Biochemist: The target is a bacterial AraC effector-binding domain-containing protein.

Target sequence: MKNIEPFKIIEIATETTNDSGKAAQDLGKLWEKFFTENIIGKIPNKKSDEIYSIYTDYESNYKGKYTCVIGLKVDSLTDIPEDLVGREFKGGEYLKFIAKGEMPKAVQDTWQEIWAKDETLNRSYTADFEVYDEKSQLGENSEVEIFIAVS

Starting minibinder: SPRAEELARELADLLFEFPAFLIRVYYEEKNGNVSPEQRRRNRERYQELIRRFKELEIELEAELAR

Modelled complex:
Amino acid sequence: MKNIEPFKIIEIATETTNDSGKAAQDLGKLWEKFFTENIIGKIPNKKSDEIYSIYTDYESNYKGKYTCVIGLKVDSLTDIPEDLVGREFKGGEYLKFIAKGEMPKAVQDTWQEIWAKDETLNRSYTADFEVYDEKSQLGENSEVEIFIAVS
Amino acid sequence: SPRAEELARELADLLFEFPAFLIRVYYEEKNGNVSPEQRRRNRERYQELIRRFKELEIELEAELAR
Repeated sequence: MKNIEPFKIIEIATETTNDSGKAAQDLGKLWEKFFTENIIGKIPNKKSDEIYSIYTDYESNYKGKYTCVIGLKVDSLTDIPEDLVGREFKGGEYLKFIAKGEMPKAVQDTWQEIWAKDETLNRSYTADFEVYDEKSQLGENSEVEIFIAVS
Repeated sequence: SPRAEELARELADLLFEFPAFLIRVYYEEKNGNVSPEQRRRNRERYQELIRRFKELEIELEAELAR
């Protein structure tokens, strides 16, 4: 169990669902936009270079509609570029998973584990996130932290 | 249907594969670890992934319309 302090993200986002392959298309386009439009370069007041992929605004559980947010932590939301959105996340109690191994398999397997355990984890479905940094780029030694909100 | 489920699973695999590819390319460029040859391979891989998305999307739509 890990307590996460509130944090601020400047980001782009899309609504999606896992039904009928829709998430693959929507999130693929969102990640593509994130890099091709150099969203990272547009974000002011960065607190770190870590890339956050956040799943929130859940209609129900992982089987329903939700919002995917991709962005960076920032110190302030006072200077938000026109094409971007500023958002605060409350934090709270989290379970931390470490997806370790070759990517994307390590992350995919970790989510499959989380979904398989969904009813036993006491997920609160507020906001869950993945954190990407240089550690994600070490081949079979790669690590990506995945945080699951719980109550 | 079994075929639609298989196509959806393949799209689910792409859900993880495409972002991982894009993130890897980002870090290669950021760290200066990309030669002209590697950049060419990255472009080829990118086009392959886009083609695979389009093919799977078309097949799934056709299967669900049955």

Structural biologist: All the structures here are computed, and the binding outcomes are judged from those predicted interfaces rather than measured.

Biochemist: Take R24L, where binder Arg24, in the first helix, just grazes target Gln137. Which binds more strongly, this design or the start?

Structural biologist: The start is predicted to bind far more strongly. Leu24 rests against Gln137 and makes a backbone hydrogen bond to it, so the contacts don't explain the drop.

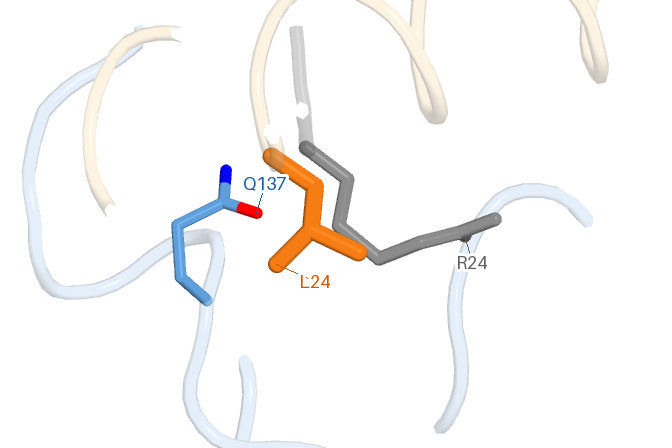
R24L beside target Gln137, with the old side chain gray, the new one orange and target residues blue. In every panel, a dashed line is a polar contact in that particular model; the description keeps to bonds found in a majority of the models.

Biochemist: Would I regret ordering R24I, Y26V, K30Y and I50Y together? Binder Tyr26 lies against target Phe35, Ile40 and Ile51. Binder Arg24 skims target Gln137, Lys30 skims Asp49 and Glu134, and Ile50 skims Glu32.

Structural biologist: Probably; predicted binding gets much worse. The binder can't be placed reliably, so there are no new contacts to read. Valine may be too short for Tyr26's hydrophobic patch, but any of these changes could contribute.

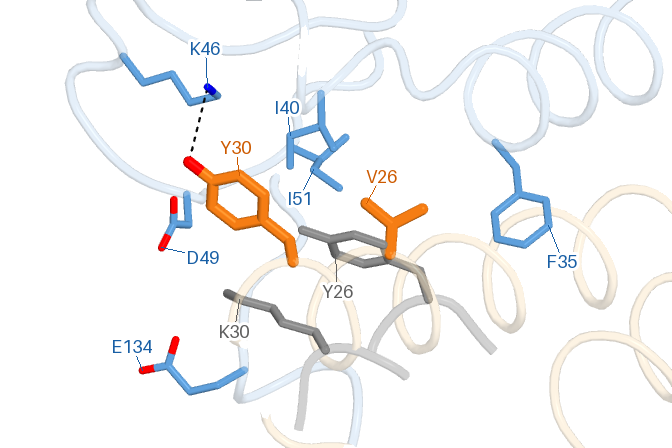
Y26V and K30Y with target Phe35, Ile40, Lys46, Asp49, Ile51 and Glu134.

Biochemist: Binder Tyr27 hydrogen-bonds to the backbone of target Tyr132 and touches Asp133, Glu134 and Gln137. Does Y27W leave binding better or worse?

Structural biologist: Neither; the predictions look about equal. Trp27 loses the hydrogen bond but keeps the other contacts, and binder Lys30 now meets target Asp49. That suggests an aromatic surface matters more here than the hydroxyl.

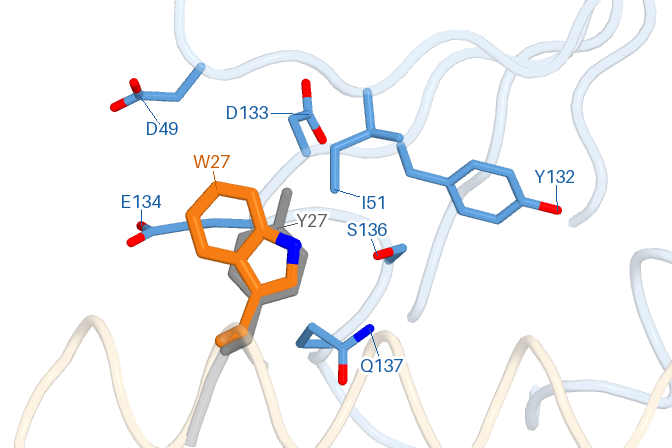
Y27W with target Asp49, Ile51, Tyr132, Asp133, Glu134, Ser136 and Gln137.

Biochemist: Does combining F16N, F18N, A20I and Y26M hurt? Binder Phe16 touches target Pro104, Val107, Gln108 and Trp111, and Phe18 touches Gly28 and Glu32. Binder Ala20 meets target Pro104, and Tyr26 covers its hydrophobic patch.

Structural biologist: Yes, it hurts predicted binding badly, leaving no trustworthy placement. Removing so many rings at once plausibly strips away too much nonpolar surface, though no single change can be blamed.

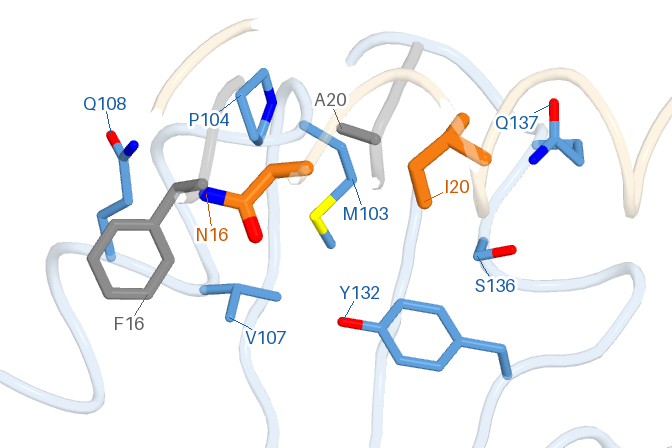
F16N and A20I with target Met103, Pro104, Val107, Gln108, Tyr132, Ser136 and Gln137.

Biochemist: What happens with A8R, P19I, Y27F and F53R? Binder Ala8 has no steady partner, Pro19 touches target Trp31, and Tyr27 has that backbone hydrogen bond. Phe53, in the binder's second helix, touches target Ala24.

Structural biologist: Predicted binding goes up, and this becomes the current lead. Arg8 reaches target Ser20, while Ile19 spans Leu27, Gly28 and Trp31. Phe27 gives up the hydrogen bond but lies against target Ile51, Tyr132, Asp133, Glu134 and Gln137, and Arg53 forms a salt bridge with Glu32. Binder Phe16 shifts from target Val107 and Gln108 toward Ala24. Fuller hydrophobic contact, charge pairing and removing a proline from the helix could all help, but their shares can't be separated.

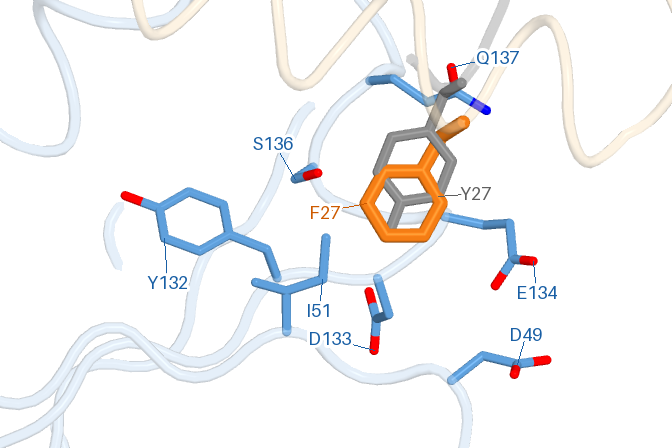
Y27F with target Asp49, Ile51, Tyr132, Asp133, Glu134, Ser136 and Gln137.

Biochemist: Rank E28D against that lead. Binder Glu28 has a backbone hydrogen bond with target Gln137.

Structural biologist: They look equivalent in the predictions. The shorter Asp28 only brushes Gln137, so that bond seems to contribute little.

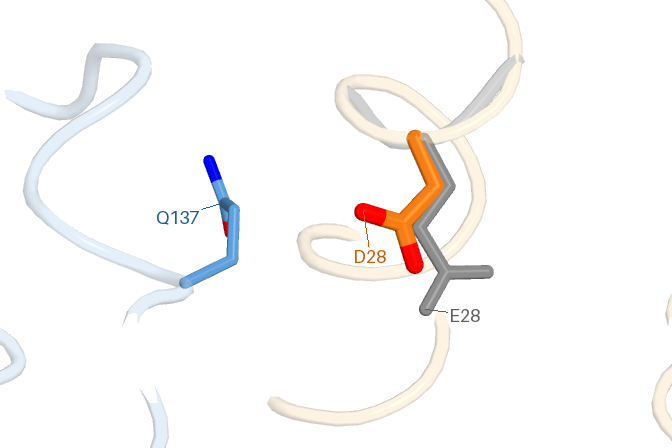
E28D beside target Gln137.

Biochemist: Would I regret L15D, E17D, I19S and E28A? Binder Leu15 touches target Ala24 and Gln25, and Glu17 grazes Pro104. Binder Ile19 spans target Leu27, Gly28 and Trp31, and Glu28 bonds to Gln137.

Structural biologist: Not really; predicted binding is unchanged. Asp15 and Asp17 keep their neighbors, Ser19 retains only Trp31, and Ala28 loses contact. Either these positions are forgiving, or gains and losses cancel.

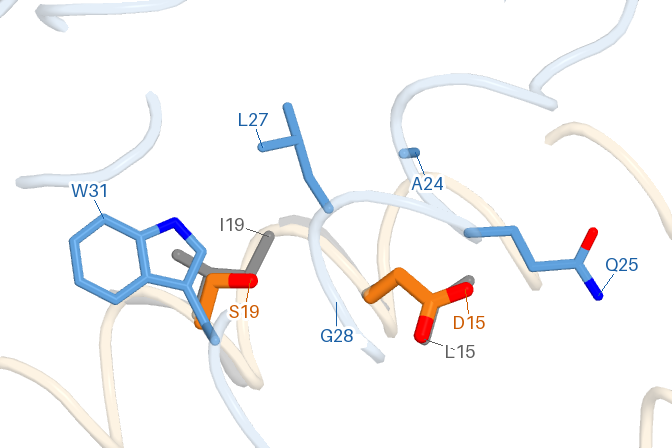
I19S and L15D with target Ala24, Gln25, Leu27, Gly28 and Trp31.

Biochemist: Binder Ile23 sits against target Trp31, Phe35 and Tyr132. Is I23P better or worse than the current lead?

Structural biologist: Much worse, by prediction. Pro23 still touches the same aromatics, while contacts shift earlier in the helix, with binder Ile19 losing target Leu27. Proline can't donate a helical backbone hydrogen bond, so it probably distorts the helix at the heart of the interface.

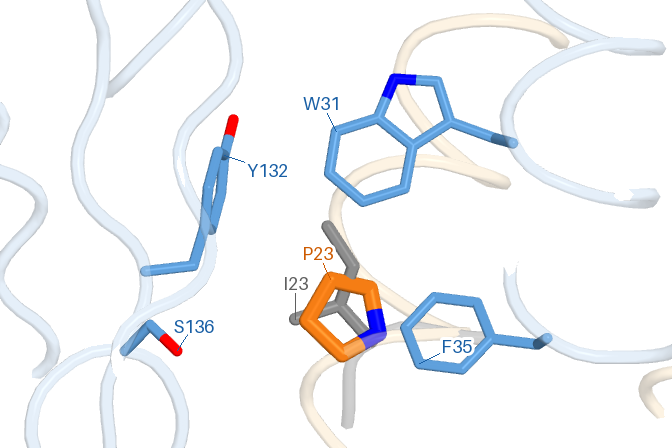
I23P with target Trp31, Phe35, Tyr132 and Ser136.

Biochemist: Do F16R, N31A, R45Q and E59L hurt? Binder Phe16 touches target Ala24 and Pro104, and Asn31 skims Glu134 and Gln137. Binder Arg45 and Glu59 have no steady partners.

Structural biologist: No, predicted binding is essentially unchanged. Arg16 lies along target Pro104 and Gln108, and the other new residues make no lasting contact. Arginine's long aliphatic stem may stand in for the ring.

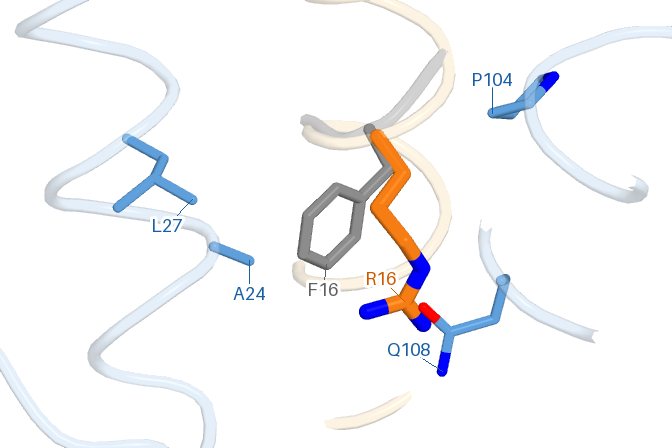
F16R with target Ala24, Leu27, Pro104 and Gln108.

Biochemist: What happens with L15D, F16W, I19S and F27W? Binder Leu15, Phe16 and Ile19 have the contacts we just covered, and Phe27 lies between target Ile51 and the stretch from Tyr132 to Gln137.

Structural biologist: Binding is expected to stay put. Asp15 keeps target Ala24 and Gln25, Trp16 adds Val107 and Gln108, Ser19 keeps only Trp31, and Trp27 swaps Ile51 for Asp49. Binder Glu57 gains a salt bridge to target Lys29, while binder Lys30 loses one to Glu134. These exchanges may balance out.

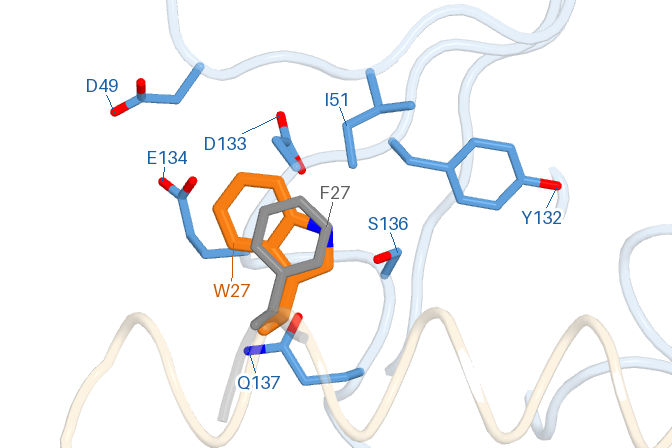
F27W with target Asp49, Ile51, Tyr132, Asp133, Glu134, Ser136 and Gln137.

Biochemist: Rank L15E alone against the current lead, where binder Leu15 touches target Ala24 and Gln25.

Structural biologist: The variant is predicted to be stronger and becomes the current lead. Glu15 keeps both neighbors, binder Phe16 regains target Gln108, and binder Glu57 pairs with target Lys29. Glutamate may suit this partly polar spot and let the binder settle differently. Aspartate brought no net gain here, but it always came with other changes.

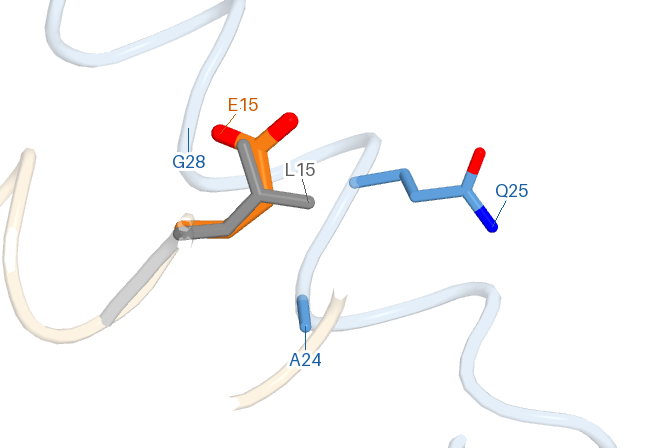
L15E with target Ala24, Gln25 and Gly28.

Biochemist: Would I regret Y26H? Binder Tyr26 still covers target Phe35, Ile40 and Ile51.

Structural biologist: Not really; binding is predicted to hold. His26 loses Ile51 but keeps Phe35 and Ile40, so a smaller ring appears sufficient.

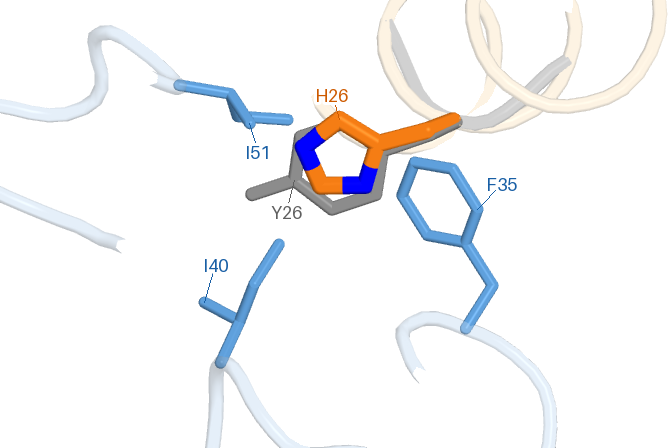
Y26H with target Phe35, Ile40 and Ile51.

Biochemist: Do E15Q, E17L, L22F and N31K leave things better or worse? Binder Glu15 touches target Ala24 and Gln25, and Glu17 touches Pro104. Binder Leu22 meets target Glu32 and Phe35, and Asn31 grazes Glu134.

Structural biologist: Far worse in the prediction. Gln15 adds a hydrogen bond to target Gln25, Leu17 keeps Pro104, Phe22 also reaches Thr36, and Lys31 has no steady partner. However, binder Arg8, Leu11 and Phe18 lose target Ser20, Gln25 and Glu32, respectively. The bulkier Phe22 might lever the helix away, or the lost negative charges might matter; neither idea is isolated.

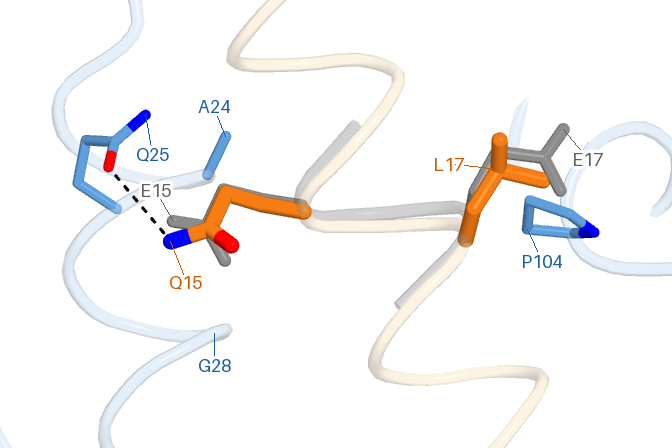
E15Q and E17L with target Ala24, Gln25, Gly28 and Pro104.

Biochemist: Does R9Q hurt? Binder Arg9 makes no steady contact with the target.

Structural biologist: No, computed binding is essentially the same. Gln9 has no partner either, as expected for a position outside the interface.

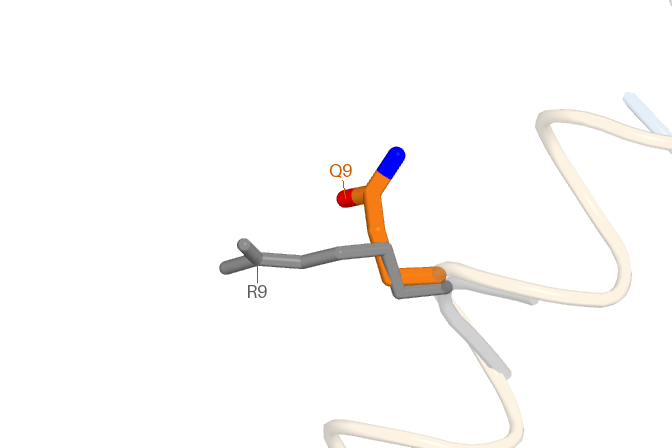
R9Q, with no target residue near enough to be drawn.

Biochemist: What happens with I50K? Binder Ile50, in the second helix, only skims target Glu32.

Structural biologist: Predicted binding stays put. Lys50 forms a salt bridge with Glu32, and binder Tyr46 gains contact with target Glu32 and Thr36. Binder Arg53 already pairs with that glutamate, so another positive charge may add little.

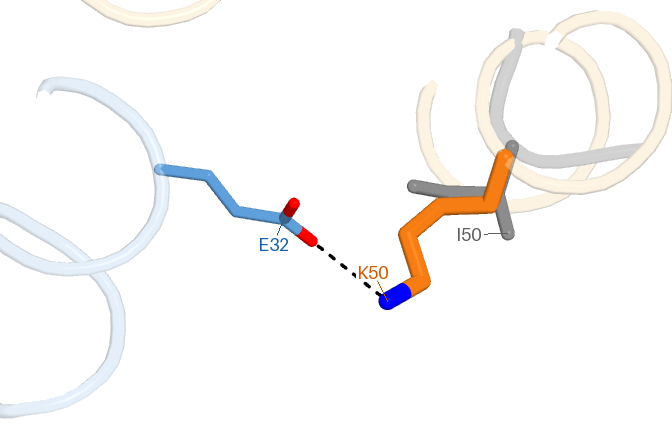
I50K beside target Glu32.

Biochemist: Rank E17D, I19M, F27L and K30S against the current lead. Binder Glu17 touches target Pro104, Ile19 spans Leu27, Gly28 and Trp31, and Phe27 lies between Ile51 and the Tyr132 stretch. Binder Lys30 forms salt bridges with target Asp49 and Glu134.

Structural biologist: The current lead is predicted to bind more strongly. Asp17 only grazes Pro104, and Met19 keeps the same partners. Leu27 of the binder retains just target Asp133 and Gln137, and Ser30 loses contact altogether. The missing ring and salt bridges are the likeliest causes, though the changes come together.

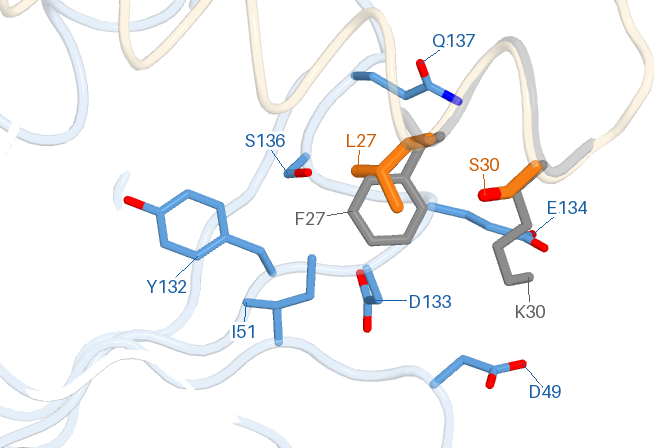
F27L and K30S with target Asp49, Ile51, Tyr132, Asp133, Glu134, Ser136 and Gln137.

Biochemist: Would I regret E17N, given that binder Glu17 touches target Pro104?

Structural biologist: Not really; predicted binding is unchanged. Asn17 touches Pro104 too, so the charge seems unnecessary there.

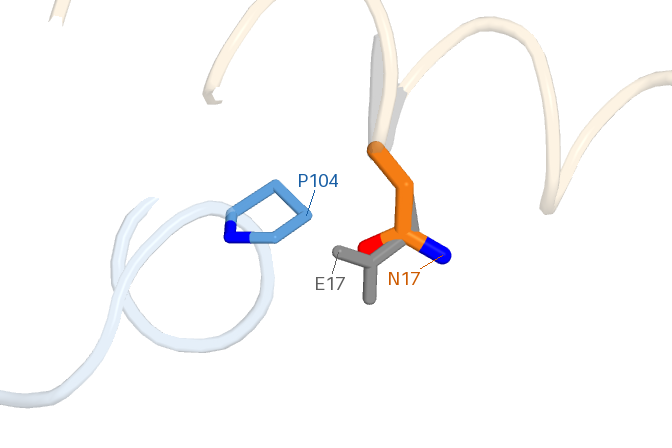
E17N beside target Pro104.

Biochemist: Which design is best overall?

Structural biologist: The one carrying A8R, L15E, P19I, Y27F and F53R. Its modelled interface is confident, and it is predicted to bind far better than the start.

Final sequence: SPRAEELRRELADLEFEFIAFLIRVYFEEKNGNVSPEQRRRNRERYQELIRRRKELEIELEAELAR

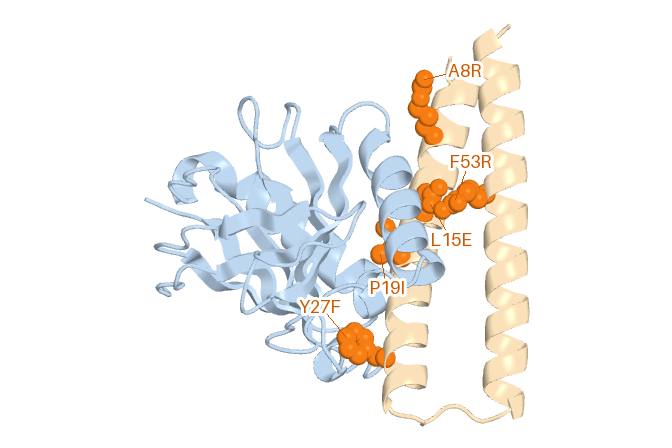
The whole final complex, with the target pale blue, the binder pale orange and side chains that differ from the start as orange spheres.

Biochemist: So what does this target want from a binder?

Structural biologist: The predictions favor an unbroken first helix, with binder Ile19, Leu22 and Ile23 covering the patch around target Trp31, Phe35 and Tyr132, although serine at 19 is tolerated alongside other changes. Rings suit binder position 26, against target Phe35 and Ile40, and position 27, beside Asp133 and Gln137. Binder position 16 accepts a large side chain near target Pro104, and glutamate beats leucine at 15.

Around that core, the best design pairs binder Lys30 with target Asp49 and Glu134, Arg53 with Glu32, and Glu57 with Lys29, while binder Tyr46 hydrogen-bonds to Glu32. Binder positions 9, 17, 28 and 50 tolerate the single changes tried.

The predictions argue against proline at 23, leucine in place of Arg24, and combinations that strip out interface rings or Lys30's salt bridges. An extra hydrogen bond or salt bridge doesn't by itself make predicted binding stronger.